The target was the bacterial ribonuclease P protein component.

Target sequence: MLAKKFRLTGGKDFKNVEVNGKTFQSANFGIAYLDKKDVGPPRFAFVVSTKISKEAVDRNTIKRHISETVRLMVNEVKEGYDVVFLAKPSIMRCPADEIAREVRIAVRASGITK

Starting antibody Fv, with VH and VL each numbered sequentially: VH: DVQLQESGPSLVKPSQTLSLTCSVTGDEFILGEGSWIRKFPGNRLEYMGYVFEGFKPQYNPSLKSRISITRDTSKNQYYLDLNSVTTEDTATYYCANTAEKYWGQGTLVTVSA VL: DIVLTQSPATLSVTPGNSVSLSCRASQSVGELLHWYQQKSHESPRLLIKFVDLLASGIPSRFSGSGSGTDFTLSINSVETEDFGMYFCQQMMNNERTFGGGTKLEIK

Predicted starting complex, target first:
């Protein structure tokens, strides 16, 4: 479970990433990220819409796979970033180990790691 | 599976705007992303840009002053507008999504006086 | 900007033989490299994701390797359906560029 200090919450902060952030496209998800230029810990949100699955169990399972990978690498992420993961429909057919690998690659390739 | 289909003119005159539509259909219709790629005579591929969800579009810097990529989720369509075309914009234009896993069949656009 | 250089430009091979196609990046792209195949009059088809992960439905005779700046697509026992163009694509730092392609043709 990702610690509370690393959770991006609040509609204004989410909107700020949407309006001002950059994006990186991967096969099973996209990442949106914004450098707030502060010294706070990086913060993460994991979005799996009902368009991906109507079943909450499926959506929560996907969120957990992404967030557990982020938890294991969170110390590699630069301070001051707000980061949003947005799942794509193809993630429903993706094995958990492939999701984890894709998350690690995409985070490092986005240029947000130390 | 997802199907993509390009549509638009096959002939455009220099200095005009090239406008293309990508229509997306299929059992696992994917909303929220769309990209445009073109292939020049001589087999060179060029990534043109993409749109993703409500975020601002991202464009190839070489095209940034001339290109617009938009989408209409109610119609399941993505659009390409390329302004001020020249004969060097003659190419086969493809739409694609899901990080270029799904491609349309391509449409040849010739720019000629 | 990152330039991808593919070599050779053309590779002639007898079906049944194995080949390797090279893609070299002007600076490191990490693991953000894909391979596409495009046969005559067809759209590109994704073959390999992230250097070495076969895309769905791609035969196991295709494989990828490499890291950083040097990447290889290998085809074991080339079949007649494999002739066509092969492109590498990189996505480092959200830049997307293609290599110039290698044409695989029958010898």
């Amino acid at each position: 479970m990702l610690a509370k200090k690393f959770r991006l919450t609040g509609g204004k902060d989410f909107k700020n990433v949407e309006v001002n952030g950059k994006t990186f496209q991967s096969a099973n998800f996209g990442i949106a990220y914004l450098d707030k230029k502060d010294v706070g810990p990086p913060r993460f949100a994991f979005v799996v819409s009902t368009k991906i699955s109507k079943e909450a169990v499926d959506r929560n399972t996907i969120k957990r796979h992404i967030s557990e990978t982020v938890r294991l690498m969170v110390n590699e992420v630069k301070e001051g970033y707000d980061v949003v993961f947005l799942a794509k429909p193809s993630i429903m057919r993706c094995p958990a180990d492939e999701i984890a690998r894709e998350v690690r690659i995409a985070v490092r390739a986005s240029g947000i790691t130390k | 599976d997802v199907q993509l289909q390009e549509s638009g003119p096959s002939l455009v005159k220099p200095s005009q705007t090239l406008s293309l539509t990508c229509s997306v259909t299929g059992d696992e219709f994917i909303l929220g992303e769309g990209s445009w790629i073109r292939k020049f005579p001589g087999n060179r591929l060029e990534y043109m840009g993409y749109v993703f969800e409500g975020f601002k579009p991202q464009y190839n810097p070489s095209l940034k002053s001339r290109i617009s990529i938009t989408r209409d989720t109610s119609k399941n369509q993505y659009y390409l507008d390329l302004n001020s075309v020249t004969t060097e914009d003659t190419a086969t234009y493809y739409c694609a999504n899901t990080a270029e896993k799904y491609w349309g069949q391509g449409t040849l656009v010739t720019v000629s006086a | 900007d990152i330039v991808l250089t593919q070599s050779p430009a053309t590779l002639s091979v007898t079906p049944g033989n194995s080949v390797s196609l090279s893609c070299r990046a002007s600076q490191s792209v990490g693991e953000l490299l894909h391979w596409y195949q495009q046969k005559s009059h067809e759209s590109p088809r994704l073959l390999i994701k992230f250097v070495d992960l076969l895309a769905s439905g791609i035969p196991s005779r295709f494989s990828g390797s490499g890291s950083g700046t040097d990447f290889t697509l290998s085809i074991n026992s080339v079949e007649t359906e494999d002739f066509g163009m092969y492109f590498c694509q990189q996505m480092m730092n959200n830049e997307r560029t293609f290599g110039g392609g290698t044409k695989l043709e029958i010898k």

All structures described here were computed models of the binder with its target, and all binding outcomes were predictions drawn from them, not measurements.

Round 1 tested VH E33R in CDR-H1, where the glutamate lay against target K88 and formed a salt bridge with it. Predicted affinity was far lower than for the starting design, which remained the current lead. The variant could not be placed reliably on the target. Reversing the charge probably turned an attraction to the lysine into repulsion.

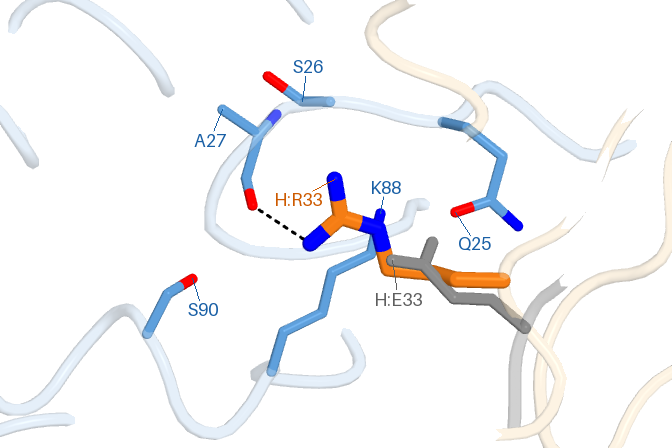
VH E33R near target Q25, A27 and K88, with the old side chain in gray, the new one in orange and target residues in blue. The close-ups each come from a single predicted structure, whose polar contacts are dashed; a bond that most other predictions lack is treated as absent in the text.

In round 2, VH I30Q replaced a CDR-H1 isoleucine that rested on target P89. Predicted affinity was about the same, and the substitution was not kept. The glutamine lay against target K51 instead, while VH A99 lost contact with target A27. The isoleucine's nonpolar contact with the proline appeared to be replaceable.

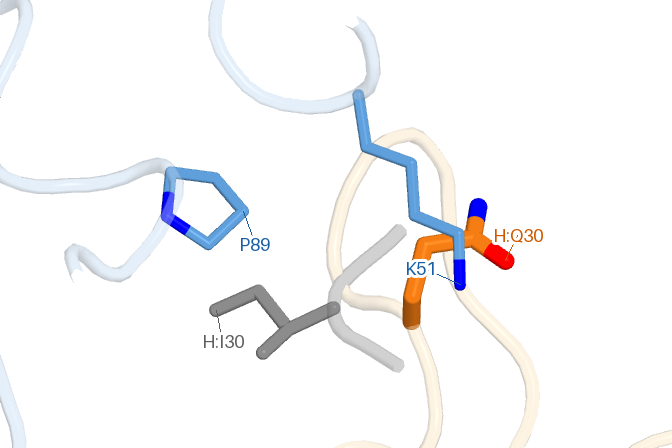
VH I30Q with target K51 and P89.

Round 3 made VL L53M in CDR-L2, at a leucine that only grazed target E98 and R101. The prediction hardly moved, so the leucine stayed. Methionine settled against target R101, but contacts were lost between VH A99 and target A27 and between VL L32 and target I105. The gain and losses may have offset one another.

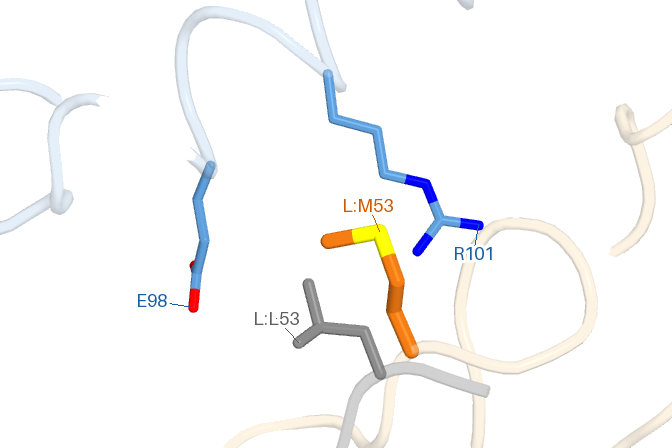
VL L53M beside target E98 and R101.

VH F52I followed in round 4, at a CDR-H2 phenylalanine that covered target Q25, G30 and L86, all in strands. The variant had lower predicted affinity and was set aside. Isoleucine touched target T23 and Q25 but did not reach G30 or L86, and VH Q58 lost its hydrogen bond to the target T23 backbone. A short, branched side chain seemed unable to span this surface as the ring had.

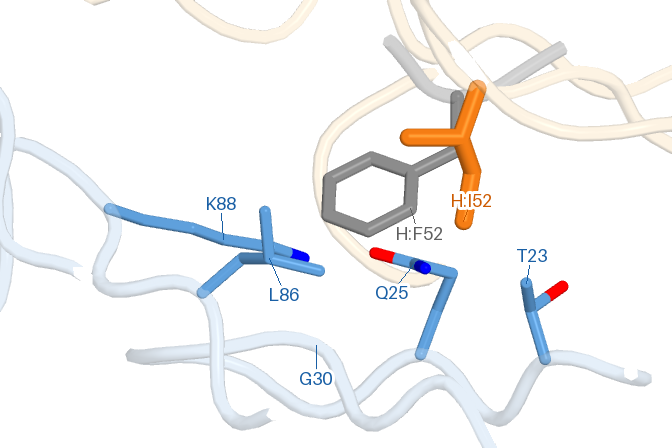
VH F52I among target T23, Q25, G30, L86 and K88.

Round 5 introduced VH Y50F in CDR-H2. The tyrosine hydrogen-bonded to the backbone and side chain of target T23 and leaned on target Q25. Predicted affinity was essentially unchanged, and tyrosine was retained. Phenylalanine, lacking the hydroxyl, gave up the hydrogen bonds but preserved the Q25 contact. Those bonds evidently added little, perhaps because water could satisfy the same groups in the unbound proteins.

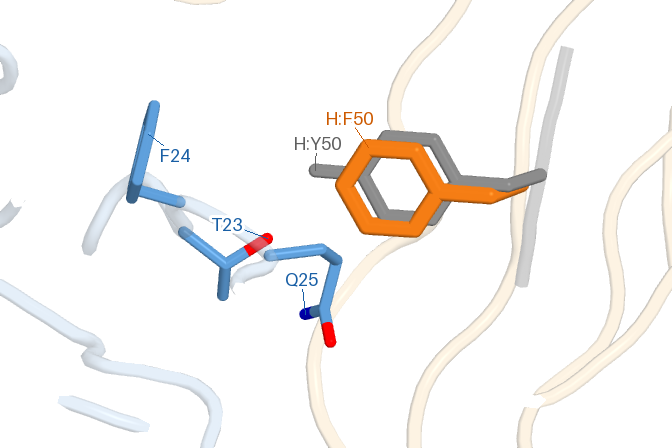
VH Y50F alongside target T23, F24 and Q25.

In round 6, VL R96Y exchanged a CDR-L3 arginine that donated a hydrogen bond to the backbone of target Q25. There was no appreciable change in predicted affinity, and the current lead stood. Tyrosine only brushed target F24 and Q25, and VH Q58 lost its bond to the target T23 backbone. Neither hydrogen bond looked essential in this setting.

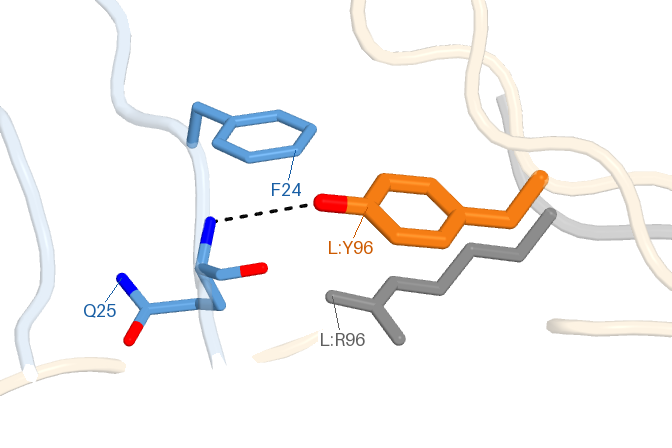
VL R96Y near target F24 and Q25.

Round 7 examined VL L32F in CDR-L1, where leucine contacted I105 and A109 on a target helix. Predicted affinity was higher, and this variant became the current lead. Phenylalanine kept those partners and added target F24 and A106. The larger ring probably filled the hydrophobic space between strand and helix more completely. VH K101 also came close to the like-charged target R93, but any repulsion did not cancel the gain.

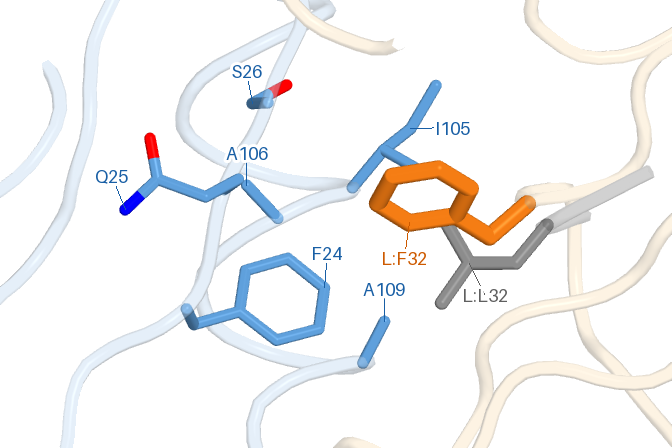
VL L32F with target F24, I105, A106 and A109.

Working from that design, round 8 tried VH K56Y, at a CDR-H2 lysine with only marginal contact to target E18, V19, N20 and G21. Predicted affinity came out lower, and lysine was kept. The tyrosine's backbone hydrogen-bonded to that of target E18, and contacts appeared elsewhere with target S26, A27 and R108. However, VL E31 lost its salt bridge to target R101 and its contact with I105. These distant changes suggested a shift of the Fv that cost more than it gained.

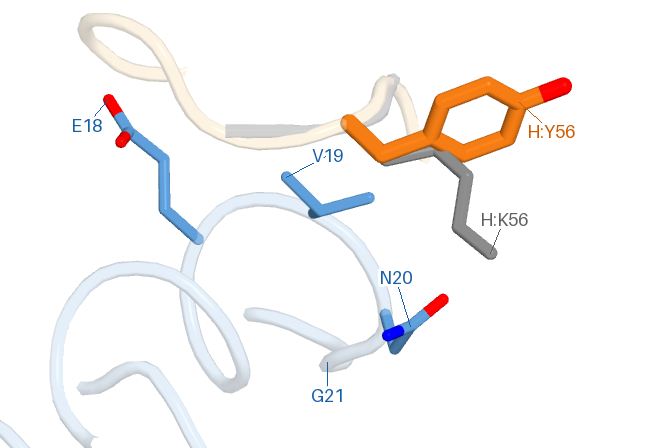
VH K56Y beside target E18, V19, N20 and G21.

Round 9 tested VH E33I, replacing the glutamate paired with target K88. The result was lower predicted affinity, leaving the current lead in place. Isoleucine scarcely reached target Q25 or K88. VH L31 gained contact with target P89, while VL F32 lost target A106. Together with the arginine result, this pointed to the negative charge as the useful feature of the position.

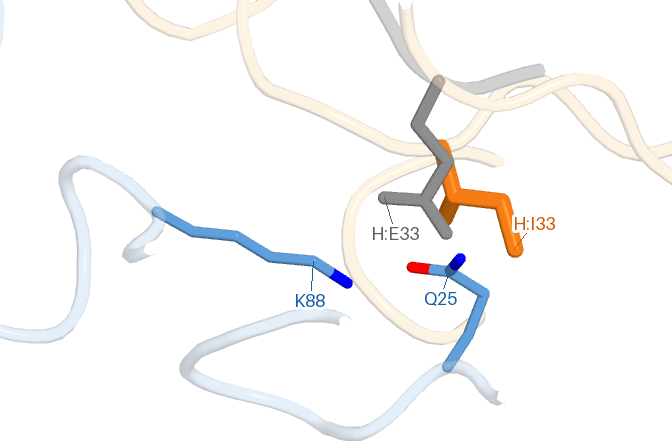
VH E33I near target Q25 and K88.

The substitution in round 10 was VH F52W. In the current lead, this phenylalanine touched target T23, Q25, G30, L86 and K88. Tryptophan gave higher predicted affinity and was carried forward alongside VL F32. It reached target I31 and held the earlier partners except K88. Elsewhere, VH L31 gained target I52 and P89, while VH F55 lost target V17 and VL F32 lost target A106. The order of isoleucine, phenylalanine and tryptophan suggested that these strands suited a broad aromatic face, although the CDR-H1 contacts may also have helped.

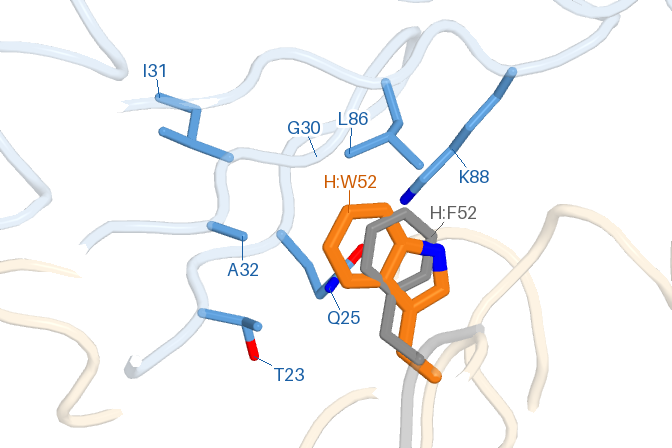
VH F52W among target T23, Q25, G30, I31 and L86.

Round 11 made VH L31E, at the CDR-H1 leucine now resting on target I52 and P89. Relative to the current lead, predicted affinity was lower, and the substitution was dropped. Glutamate kept the proline contact and formed a salt bridge with target K51, and VL F32 regained target A106, but the contact with target I52 disappeared. The ion pair probably did not repay the lost hydrophobic packing and the cost of stripping water from a carboxylate.

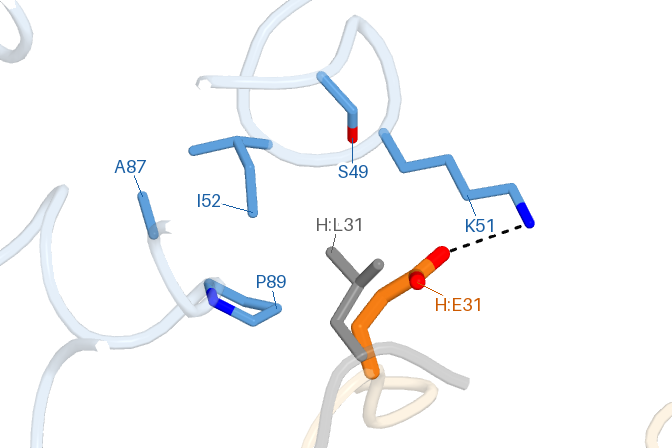
VH L31E with target K51, I52 and P89.

In round 12, VL F50K altered a CDR-L2 residue that lay against target E102 and I105 and hydrogen-bonded through its backbone to target R101. Lysine lowered predicted affinity and was not adopted. It made only glancing contact with target R101 and E102, while VH K101 no longer sat near target R93. Despite the nearby glutamate, no salt bridge formed, and the ring's packing against the helix was the likely loss.

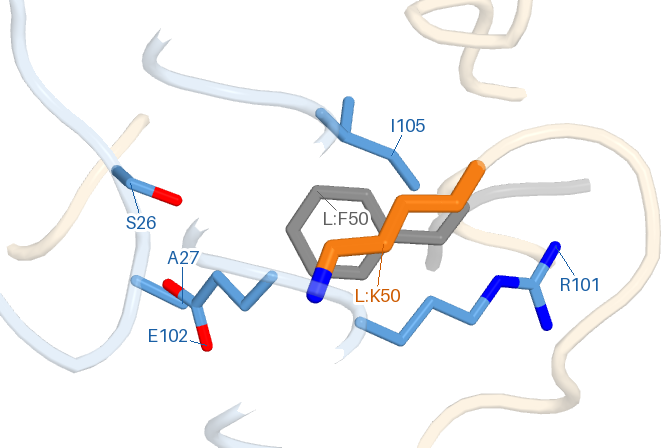
VL F50K near target A27, R101, E102 and I105.

Round 13 tried VH Y50R, at the tyrosine that hydrogen-bonded to target T23 and pressed against T23 and Q25. Predicted affinity was far lower, so the current lead was unchanged. Arginine preserved the hydrogen bonds but not the packing, and VH L31 came away from target I52 and P89. New VL contacts with target Y33, R108 and A109 did not compensate. As with phenylalanine here, the ring seemed to matter more than the hydrogen bonds, and a partly buried charge may have added a penalty.

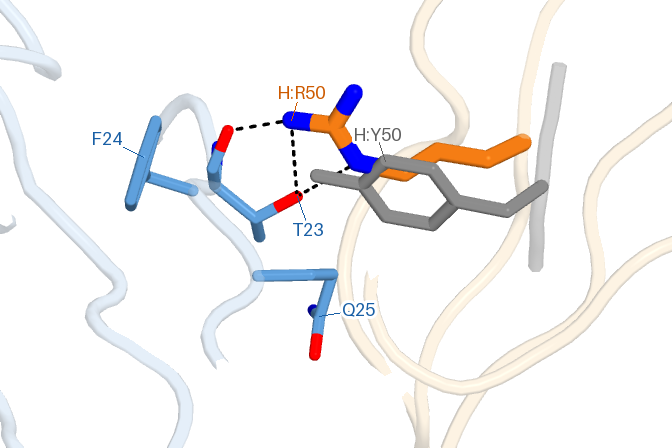
VH Y50R alongside target T23, F24 and Q25.

Round 14 replaced the same tyrosine, with its contacts to target T23 and Q25, through VH Y50Q. This variant was discarded for its lower predicted affinity. Glutamine still touched target Q25 but made no hydrogen bonds to T23. VH W52 lost target I31 and VH E53 lost target L86, although VL N94 gained a hydrogen bond to target Y33. An aromatic ring here may have helped to seat the neighboring CDR-H2 residues.

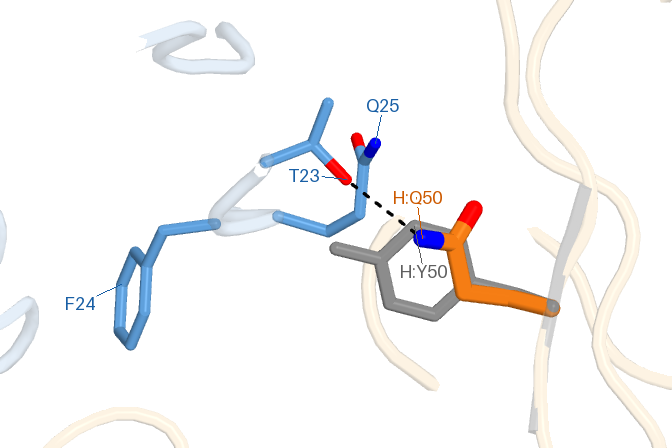
VH Y50Q with target T23, F24 and Q25.

VL M91Q came in round 15, at a CDR-L3 methionine in contact with target F24. Predicted affinity was higher, and the substitution joined VL F32 and VH W52 in the current lead. Glutamine maintained the F24 contact and added a hydrogen bond to the target Q25 backbone, while VL F32 recovered target A106. Being similar in length to methionine, it probably supplied a polar partner for the strand without sacrificing packing.

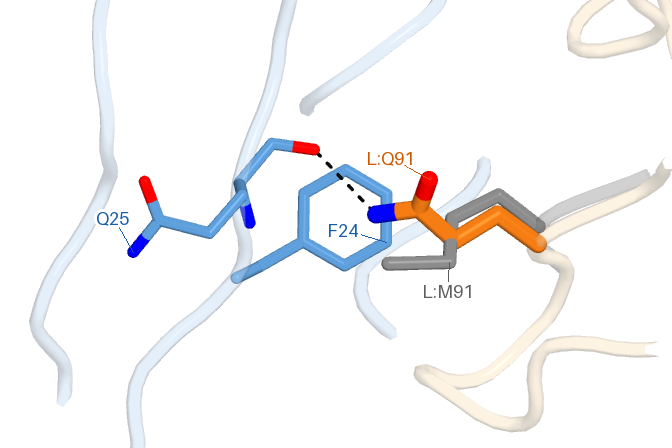
VL M91Q beside target F24 and Q25.

Round 16 introduced VL G30L, at a CDR-L1 glycine with no consistent target contact. Predicted affinity was lower with leucine, and glycine stayed. The new side chain lay against target R108 and no other contact was lost, so the contacts did not explain the result. One possibility was that the loop needed the backbone freedom of glycine.

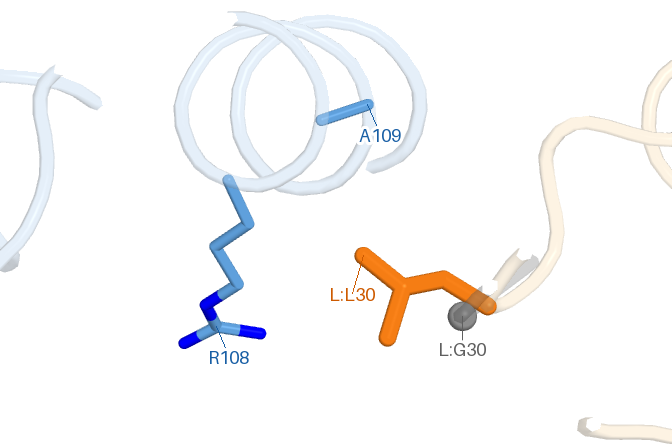
VL G30L near target R108 and A109.

In round 17, VL D52E lengthened the CDR-L2 aspartate that formed a salt bridge with target R101. The substitution yielded lower predicted affinity and was not kept. Glutamate hardly engaged the arginine, VL E31 lost its own bridge to it along with its contact to target I105, and VL F32 left target F24. Contacts appeared with target S26, A27 and R108, much as in round 8. The charge was conserved, so the extra methylene probably disturbed the geometry around target R101.

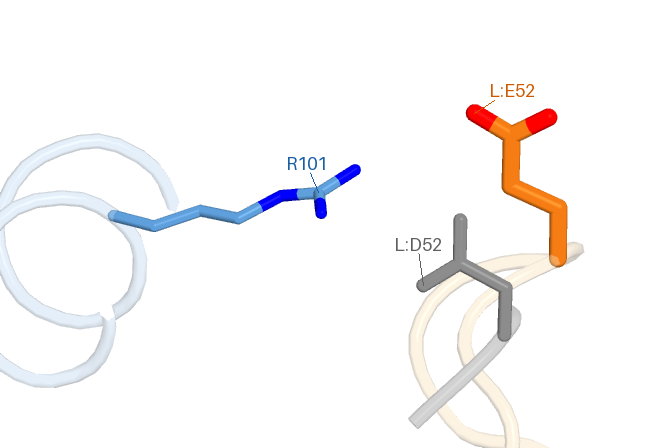
VL D52E with target R101.

Round 18 tested VH F55I, at a CDR-H2 phenylalanine nestled among target E18, T23, A32 and L86. Predicted affinity was far lower, and phenylalanine was retained. Modeling gave no dependable bound arrangement from which to read new contacts. The ring had likely served as an anchor that the smaller, branched isoleucine could not reproduce.

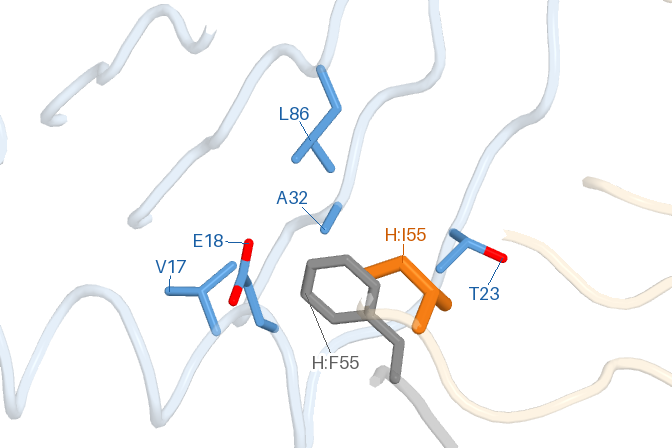
VH F55I among target V17, E18, T23, A32 and L86.

The best design overall was the one from round 15, carrying VH F52W, VL L32F and VL M91Q. Its predicted affinity was far higher than that of the starting design, and its interface was modeled with confidence.

Final sequences: VH: DVQLQESGPSLVKPSQTLSLTCSVTGDEFILGEGSWIRKFPGNRLEYMGYVWEGFKPQYNPSLKSRISITRDTSKNQYYLDLNSVTTEDTATYYCANTAEKYWGQGTLVTVSA VL: DIVLTQSPATLSVTPGNSVSLSCRASQSVGEFLHWYQQKSHESPRLLIKFVDLLASGIPSRFSGSGSGTDFTLSINSVETEDFGMYFCQQQMNNERTFGGGTKLEIK

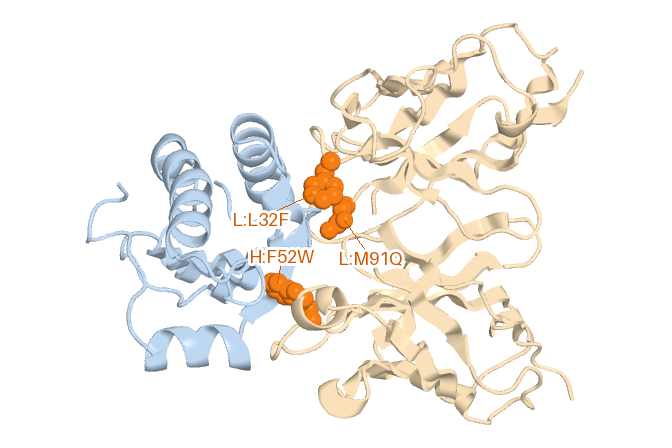
The whole final complex, with the target in pale blue, the binder in pale orange and side chains that differ from the start as orange spheres.

Against this target, the predictions favored aromatic side chains on both the strand face and the helix beside it. Over target T23, Q25, G30, I31, A32 and L86, they preferred tryptophan at VH 52, phenylalanine at VH 55 and a ring at VH 50, where the hydroxyl appeared optional. Along target E102, I105, A106 and A109, they preferred phenylalanine at VL 32 and VL 50, with the former also reaching target F24. Leucine at VH 31 suited target I52 and P89 better than glutamate did.

The favored polar residues were glutamate at VH 33 opposite target K88, the short aspartate at VL 52 sharing target R101 with VL E31, and glutamine at VL 91 bonded to the target Q25 backbone. VH 30, VL 53 and VL 96 each tolerated the substitution tried without benefit. The predictions disfavored replacing interface rings with smaller or charged side chains, removing the charge at VH 33, lengthening the acid at VL 52, and adding bulk at VL G30 or VH K56. A new salt bridge or hydrogen bond did not raise predicted affinity when established packing was lost along with it.